# Refining a minibinder against the Ovochymase-2 CUB domain

The binder covers the edge of a β-sheet in a CUB domain of Ovochymase-2 from Xenopus laevis, along with a largely hydrophobic patch beside it. The binder's third strand pairs with an exposed target strand, while its second helix lies across the patch. All structures and binding effects described here are predicted by computation, and none is measured in a laboratory.

Target sequence: CGSFAVLFEEGEIQSMNYPENYLSNSRCHWIIHGPSGSYIKLQFEDFALEPSDDCRSDYLAVYQDLAAEDKIETFCGFSLPAPVYSTTAVMHIKFSTDERDNDKGFRATFTFV

Starting 65-residue minibinder: GPPSVFIFAREKGKPILYEIESRDYNRIYRVLEKVIKNADKFAIIVDDDEELLKYVLSAVEKLKQ

Computed backbone of the complex, before any changes:
Amino acid sequence: CGSFAVLFEEGEIQSMNYPENYLSNSRCHWIIHGPSGSYIKLQFEDFALEPSDDCRSDYLAVYQDLAAEDKIETFCGFSLPAPVYSTTAVMHIKFSTDERDNDKGFRATFTFV
Amino acid sequence: GPPSVFIFAREKGKPILYEIESRDYNRIYRVLEKVIKNADKFAIIVDDDEELLKYVLSAVEKLKQ
């Protein structure tokens, strides 16, 4: 974390230390760049982020553009999110944590559809 | 230190790591050109610098055309 991982093949992403608790005060970025004409499916296999009002503390945000301007959804809490689909060949995933309460984090797979 | 770009590549089954300082845009481009053409797979780690990230992503898109 503290950098951007740019990924070009189907695979898996996870929070740092998964399945141990993620670190405080972290900003992690994954940019998935699929083939032209494809879309990206992000499917969560595990998800536990400390909940907060409007997910303002610890969250995972998913965008469908490189600049992270076109947000699809933001997740926190202990419910497994439904799969997320982009409408472009790009998905930018941001994981942000604050100073307090940490949890197991997440593990997700991504495929090109 | 200054922001860097790390390019992890597998070329003919052999893992290779290129570490490039952010100010060396010509080397970033040359290494990306070689990796996109020759590597079986690759991944890029870009330090937290928005202009550097934009350059890297733009270069990748240009080279994949």
């Amino acid at each position: 974390c503290g950098s951007f991982a740019v990924l070009f093949e189907e695979g898996e992403i996870q929070s740092m230390n998964y399945p141990e608790n993620y670190l405080s005060n972290s900003r992690c970025h994954w940019i998935i760049h699929g083939p032209s004409g494809s879309y990206i499916k992000l499917q969560f296999e595990d998800f536990a982020l400390e909940p907060s009002d409007d997910c303002r503390s610890d969250y995972l945000a998913v965008y469908q553009d490189l600049a992270a301007e076109d947000k699809i959804e933001t997740f926190c809490g202990f419910s497994l999110p439904a799969p997320v689909y982009s409408t472009t060949a790009v998905m930018h995933i941001k994981f942000s944590t604050d100073e307090r309460d940490n949890d197991k984090g997440f593990r997700a797979t991504f495929t090109f559809v | 230190g200054p922001p860097s770009v790390f390019i992890f590549a597998r070329e003919k089954g052999k893992p290779i790591l290129y570490e490039i300082e952010s100010r060396d845009y010509n080397r970033i481009y040359r290494v990306l050109e070689k990796v996109i053409k020759n590597a079986d797979k690759f991944a890029i780690i870009v330090d937290d610098d928005e202009e550097l990230l934009k350059y890297v992503l733009s270069a990748v898109e240009k080279l994949k055309q």

## Trial 1: V5F, L17F and K62E

These replacements fall in the binder's first strand, second strand and second helix, where none of the original residues steadily touches the target. The predicted effect is negative, so the starting design stays.

The new residues make no steady contact either, but the second helix rearranges its contacts, losing those with target V6 and I31 while gaining others. The phenylalanines may disturb the binder's own packing, though no single replacement can be blamed.

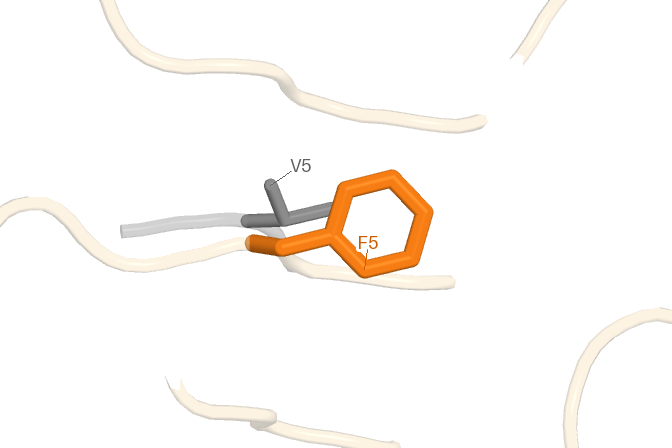
V5F, with the old side chain gray and the new one orange; target residues, blue in close-ups, are too distant to appear here. The close-ups each come from a single predicted structure, whose polar contacts are dashed; some don't hold up in repeat predictions, and the text doesn't count them.

## Trial 2: I44P, V46Q and L57I

In the binder's third strand, I44 and V46 form backbone hydrogen bonds with target V6 and F4, respectively. Binder L57, in the second helix, rests against target V6 and L66. Together the replacements have a strongly negative predicted effect and are dropped.

No reliable binding arrangement emerges. Proline lacks a backbone amide hydrogen and suits strands poorly, so disrupted pairing is one plausible cause.

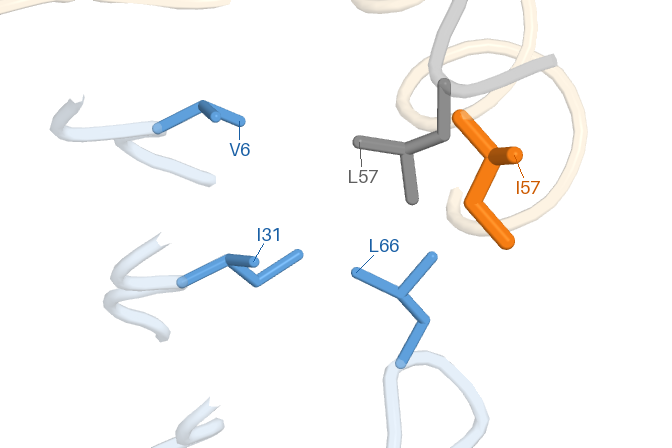
L57I with target V6, I31 and L66.

## Trial 3: I44F, V46W and L53I

Binder I44 and V46 pair with the target strand, I44 also touching target V6 and F8, while L53 in the second helix meets target F4 and I31. The predicted effect is strongly negative, and the starting design remains.

The variant cannot be placed confidently on the target. Two large aromatic side chains may crowd the junction between the strands.

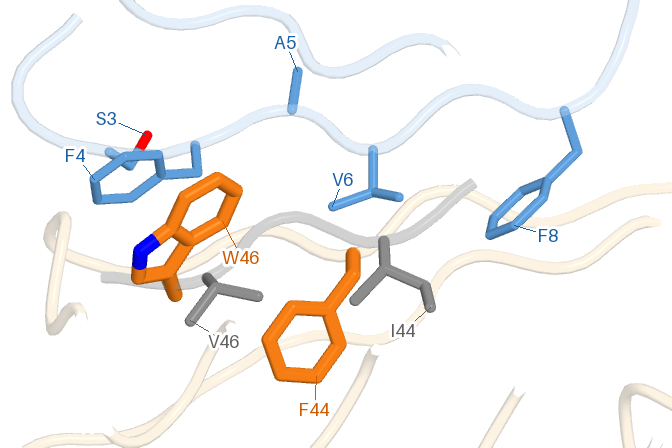
I44F and V46W, laid onto the earlier design's pose, with target S3, F4, A5, V6 and F8.

## Trial 4: E33R

This replacement reverses a charge in the binder's first helix, where E33 has no lasting target contact. The predicted effect is neutral, and arginine is not adopted.

R33 also stays clear of the target, which probably explains the indifference. Binder K64 loses its contact with target F8 at no evident cost.

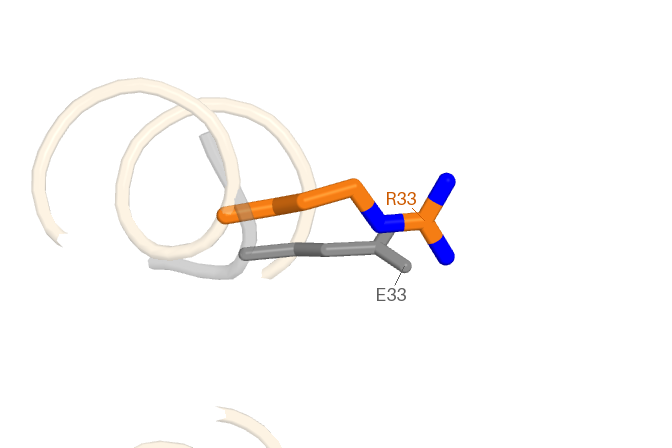
E33R, with no target residue near enough to draw.

## Trial 5: I44F

Binder I44 lies against target V6 and F8 and hydrogen-bonds to the V6 backbone. Replacing it with phenylalanine has a negative predicted effect, so isoleucine stays.

F44 keeps the same bond and the same neighbors, so the contacts do not explain the loss. The ring may simply fit less comfortably.

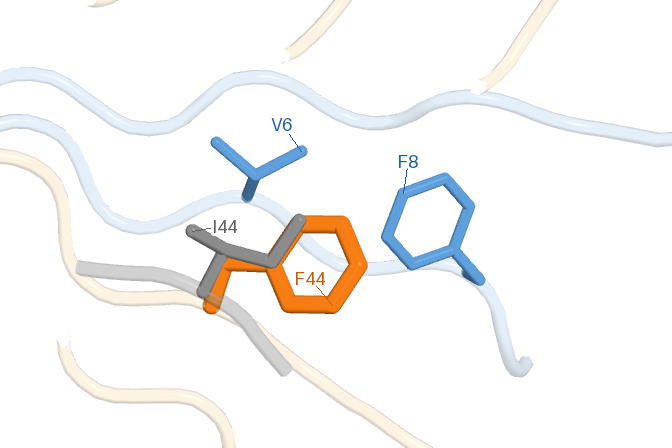
I44F with target V6 and F8.

## Trial 6: V46W

Binder V46 meets target F4 through a backbone hydrogen bond. With tryptophan here, the predicted effect is strongly negative, and the replacement is discarded.

The modelled complex becomes uncertain. Valine is compact and favors strands, whereas tryptophan probably needs more room than this site offers. This replacement alone could account for the result of trial 3.

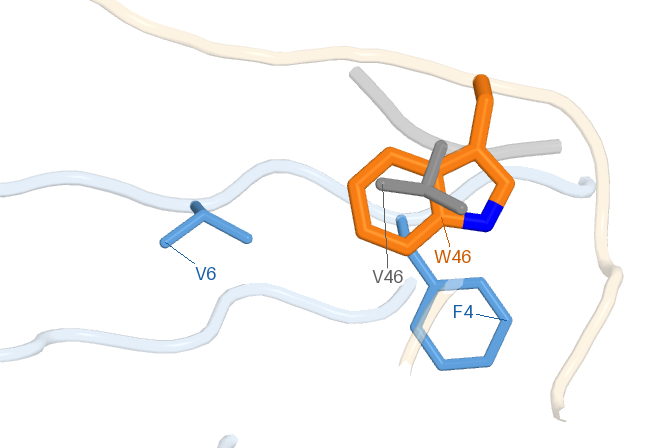
V46W with target F4 and V6.

## Trial 7: I44W

Tryptophan now replaces binder I44, the neighbor of target V6 and F8. The predicted effect is strongly negative, leaving the starting design in place.

There is no trustworthy pose from which to read contacts. The decline from isoleucine to phenylalanine to tryptophan suggests a size limit.

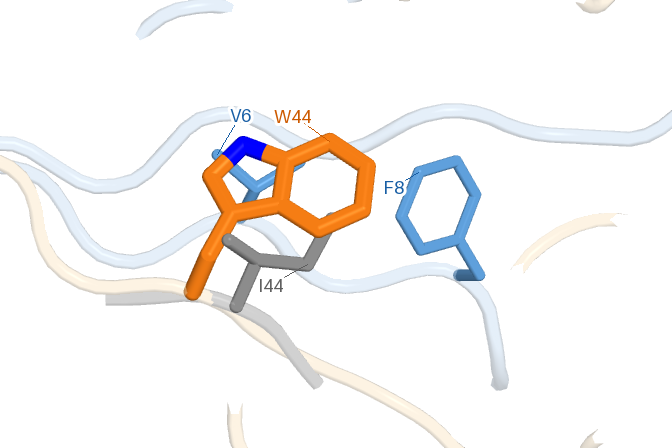
I44W with target V6 and F8.

## Trial 8: F42D, A43Y and E61D

On the binder's third strand, F42 leans on target F8 and A43 grazes target V6 and L7. On the second helix, E61 hydrogen-bonds to target H33. The combination is strongly negative in the prediction and is set aside.

The binder's placement is unresolved. Aspartate at 42 would put a charge beside a hydrophobic ring, and the shorter D61 might not reach target H33, but these effects are not separated.

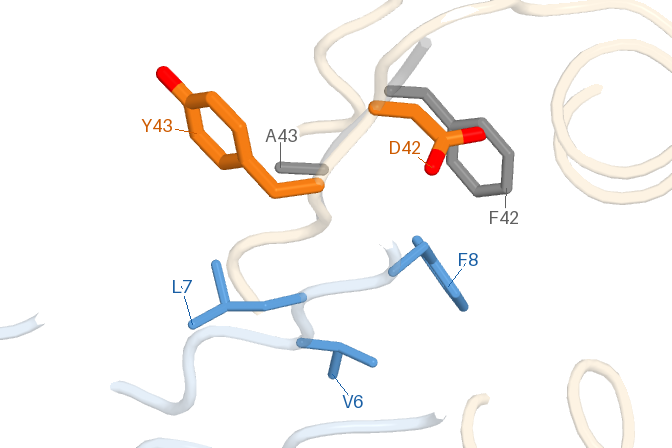
F42D and A43Y with target V6, L7 and F8.

## Trial 9: D48E

Binder D48, in the loop after the third strand, makes a backbone hydrogen bond with target G2. The predicted effect is positive, and this variant becomes the best design so far.

E48 retains that bond, adds another to target H29 and settles against target F4. Glutamate has the same charge as aspartate but an extra methylene group, so the gain likely comes from reach.

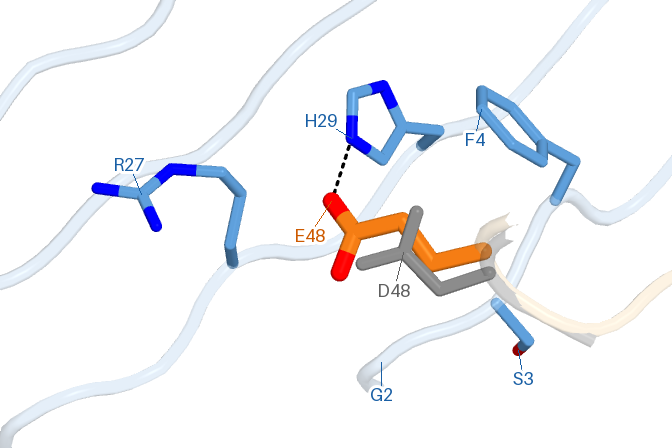
D48E with target G2, S3, F4, R27 and H29.

## Trial 10: K14E, E50L and K54F

In the binder's second helix, E50 only brushes target F4, and K54 has no steady partner on the target. Neither does K14, in the second strand. The predicted effect is positive, and all three replacements join D48E in the best design so far.

L50 now touches target A67 and F54 meets target L66. Binder E48, L57 and E61 also gain packing against target H29, F8 and H33, respectively. Covering the hydrophobic target loop with nonpolar side chains plausibly helps, though credit belongs to the group.

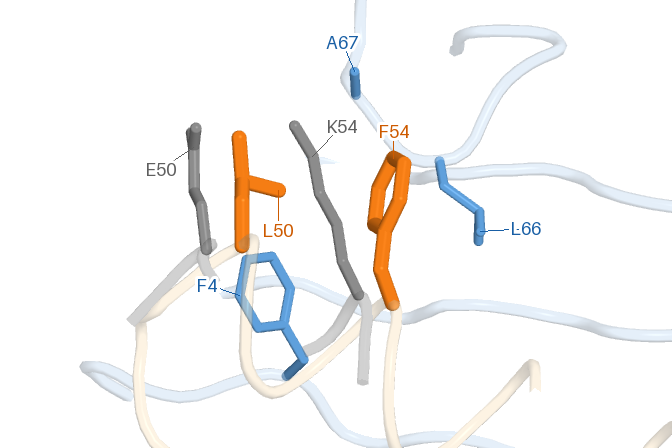
E50L and K54F with target F4, L66 and A67.

## Trial 11: D47E

At the end of the binder's third strand, D47 lightly touches target G2, S3 and F4. The prediction is essentially unchanged from the best design so far, so aspartate stays.

E47 merely skims target S3 and F4. Here the added length apparently finds no useful partner.

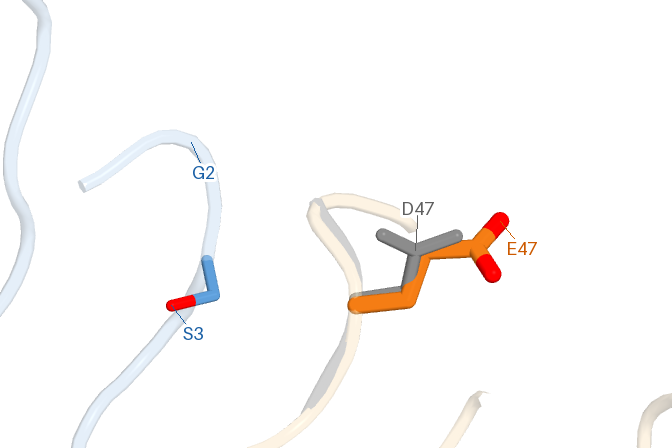
D47E with target G2 and S3.

## Trial 12: F42Y, A43F and I45W

Along the binder's third strand, F42 contacts target F8, A43 grazes target V6 and L7, and I45 sits against target A5. The predicted effect is negative, and none of the replacements is kept.

Y42 still meets target F8, F43 reaches target L7, and W45 trades target A5 for packing and a hydrogen bond with target S3. These contacts do not explain the decline, although three bulky rings may strain the strand.

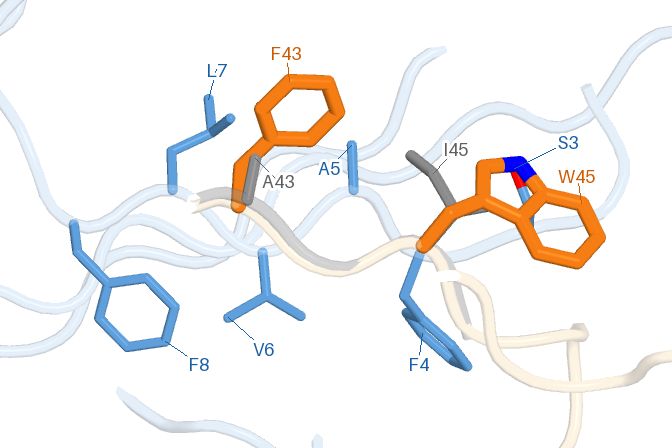
I45W and A43F with target residues S3 through F8.

## Trial 13: K34E, A43Q and K62E

Binder K34 and K62, in the first and second helices, have no steady target contact, while A43 has only a glancing one with target V6 and L7. A positive predicted effect carries all three replacements into the best design so far.

Q43 lies against target L7, and binder L50 gains contact with target F4. Glutamine may supply reach without a ring's bulk, but the two charge reversals could also contribute.

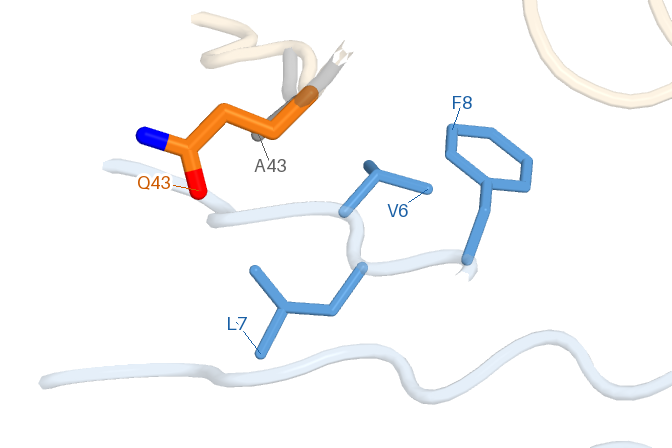
A43Q with target V6, L7 and F8.

## Trial 14: D40E, F42N and I44H

In the binder's third strand, D40 just reaches target E9, while F42 and I44 both contact target F8, and I44 bonds to the backbone of target V6. The predicted effect is strongly negative, and the best design so far stands.

No dependable complex is predicted. Putting polar groups at both 42 and 44 probably strips target F8 of much of its hydrophobic cover.

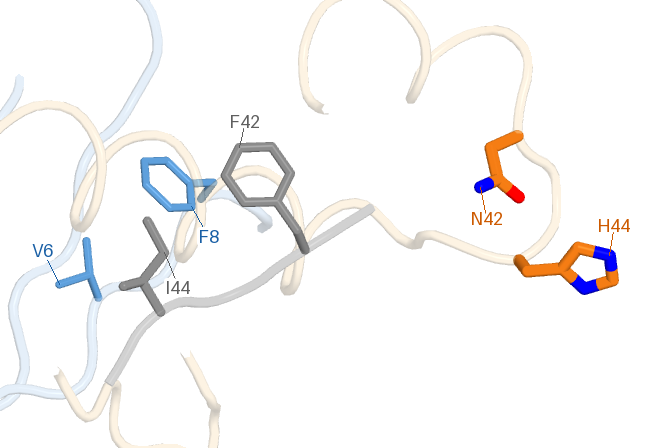
I44H and F42N, laid onto the earlier design's pose, with target V6 and F8.

## Trial 15: E48Q

In the best design so far, binder E48 hydrogen-bonds to target G2 and H29, touches target F4 and forms a salt bridge with target R27. Removing its charge has a neutral predicted effect, so glutamate is retained.

Q48 loses the salt bridge and the backbone bond, yet touches target G2 and F4 and still bonds to target H29. Alongside trial 9, this suggests that length and hydrogen bonding matter more here than charge.

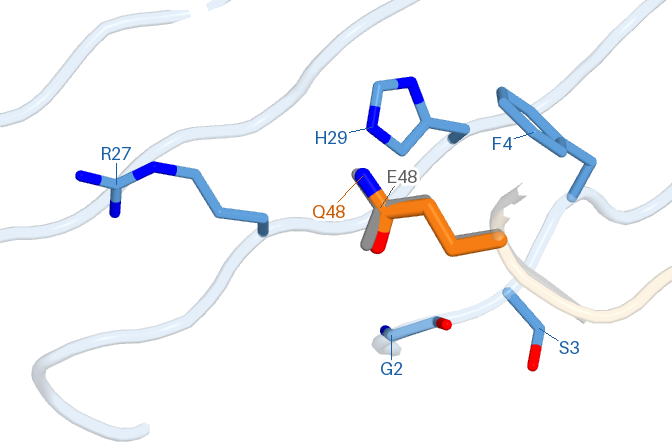
E48Q with target G2, S3, F4, R27 and H29.

## Trial 16: F42M

Binder F42 rests against the aromatic target residue F8. For methionine, the predicted effect is strongly negative, and phenylalanine stays.

The binder adopts a different pose, with M42 against target I31 and L66. Hydrophobicity alone seems insufficient, and a ring may help fix the binder's position, consistent with tyrosine keeping the contact with target F8 in trial 12.

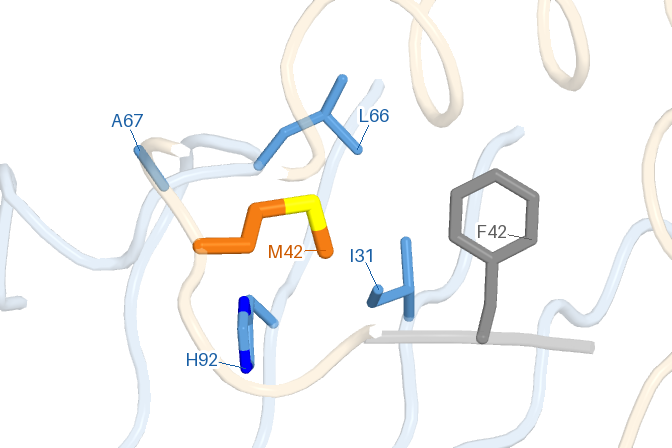
F42M, with the old binder laid onto the new pose, beside target I31, L66, A67 and H92.

## The final design and what the target wants

The best design overall comes from trial 13 and carries K14E, K34E, A43Q, D48E, E50L, K54F and K62E. Relative to the start, the predicted effect is strongly positive, and the interface is modelled with confidence.

Final sequence: GPPSVFIFAREKGEPILYEIESRDYNRIYRVLEEVIKNADKFQIIVDEDLELLFYVLSAVEELKQ

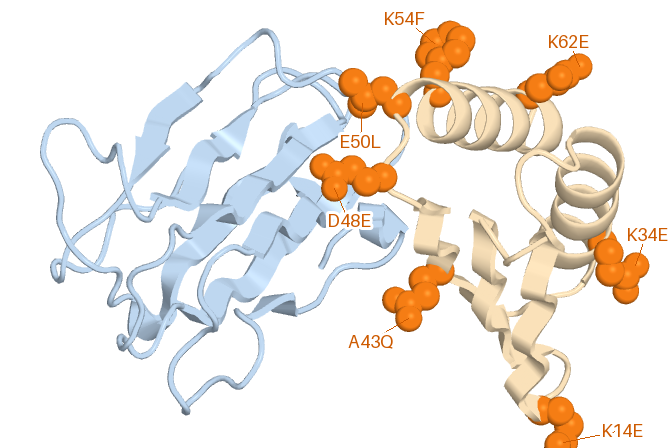
The final complex, with the target pale blue, the binder pale orange and side chains that differ from the start as orange spheres.

The predictions favor a binder strand that pairs with target V6 and F4 through compact, β-branched residues at binder positions 44 and 46. Around them, they favor phenylalanine at 42 against target F8 and retain isoleucine at 45 against target A5. Glutamine at 43 reaches target L7, though its benefit appears only in combination. Binder position 48 does best with a polar side chain long enough to bond with target H29.

On the binder's second helix, the favored design uses nonpolar L50, L53, F54, L57 and V60 to cover target F4, F8, I31 and L66, while binder E61 bonds to target H33. The predictions argue against large rings at binder positions 44 and 46, against losing the ring at 42 and, less certainly, against proline or polar residues at 44. They favor preserving the paired strand and extending contact from the loop and helix around it.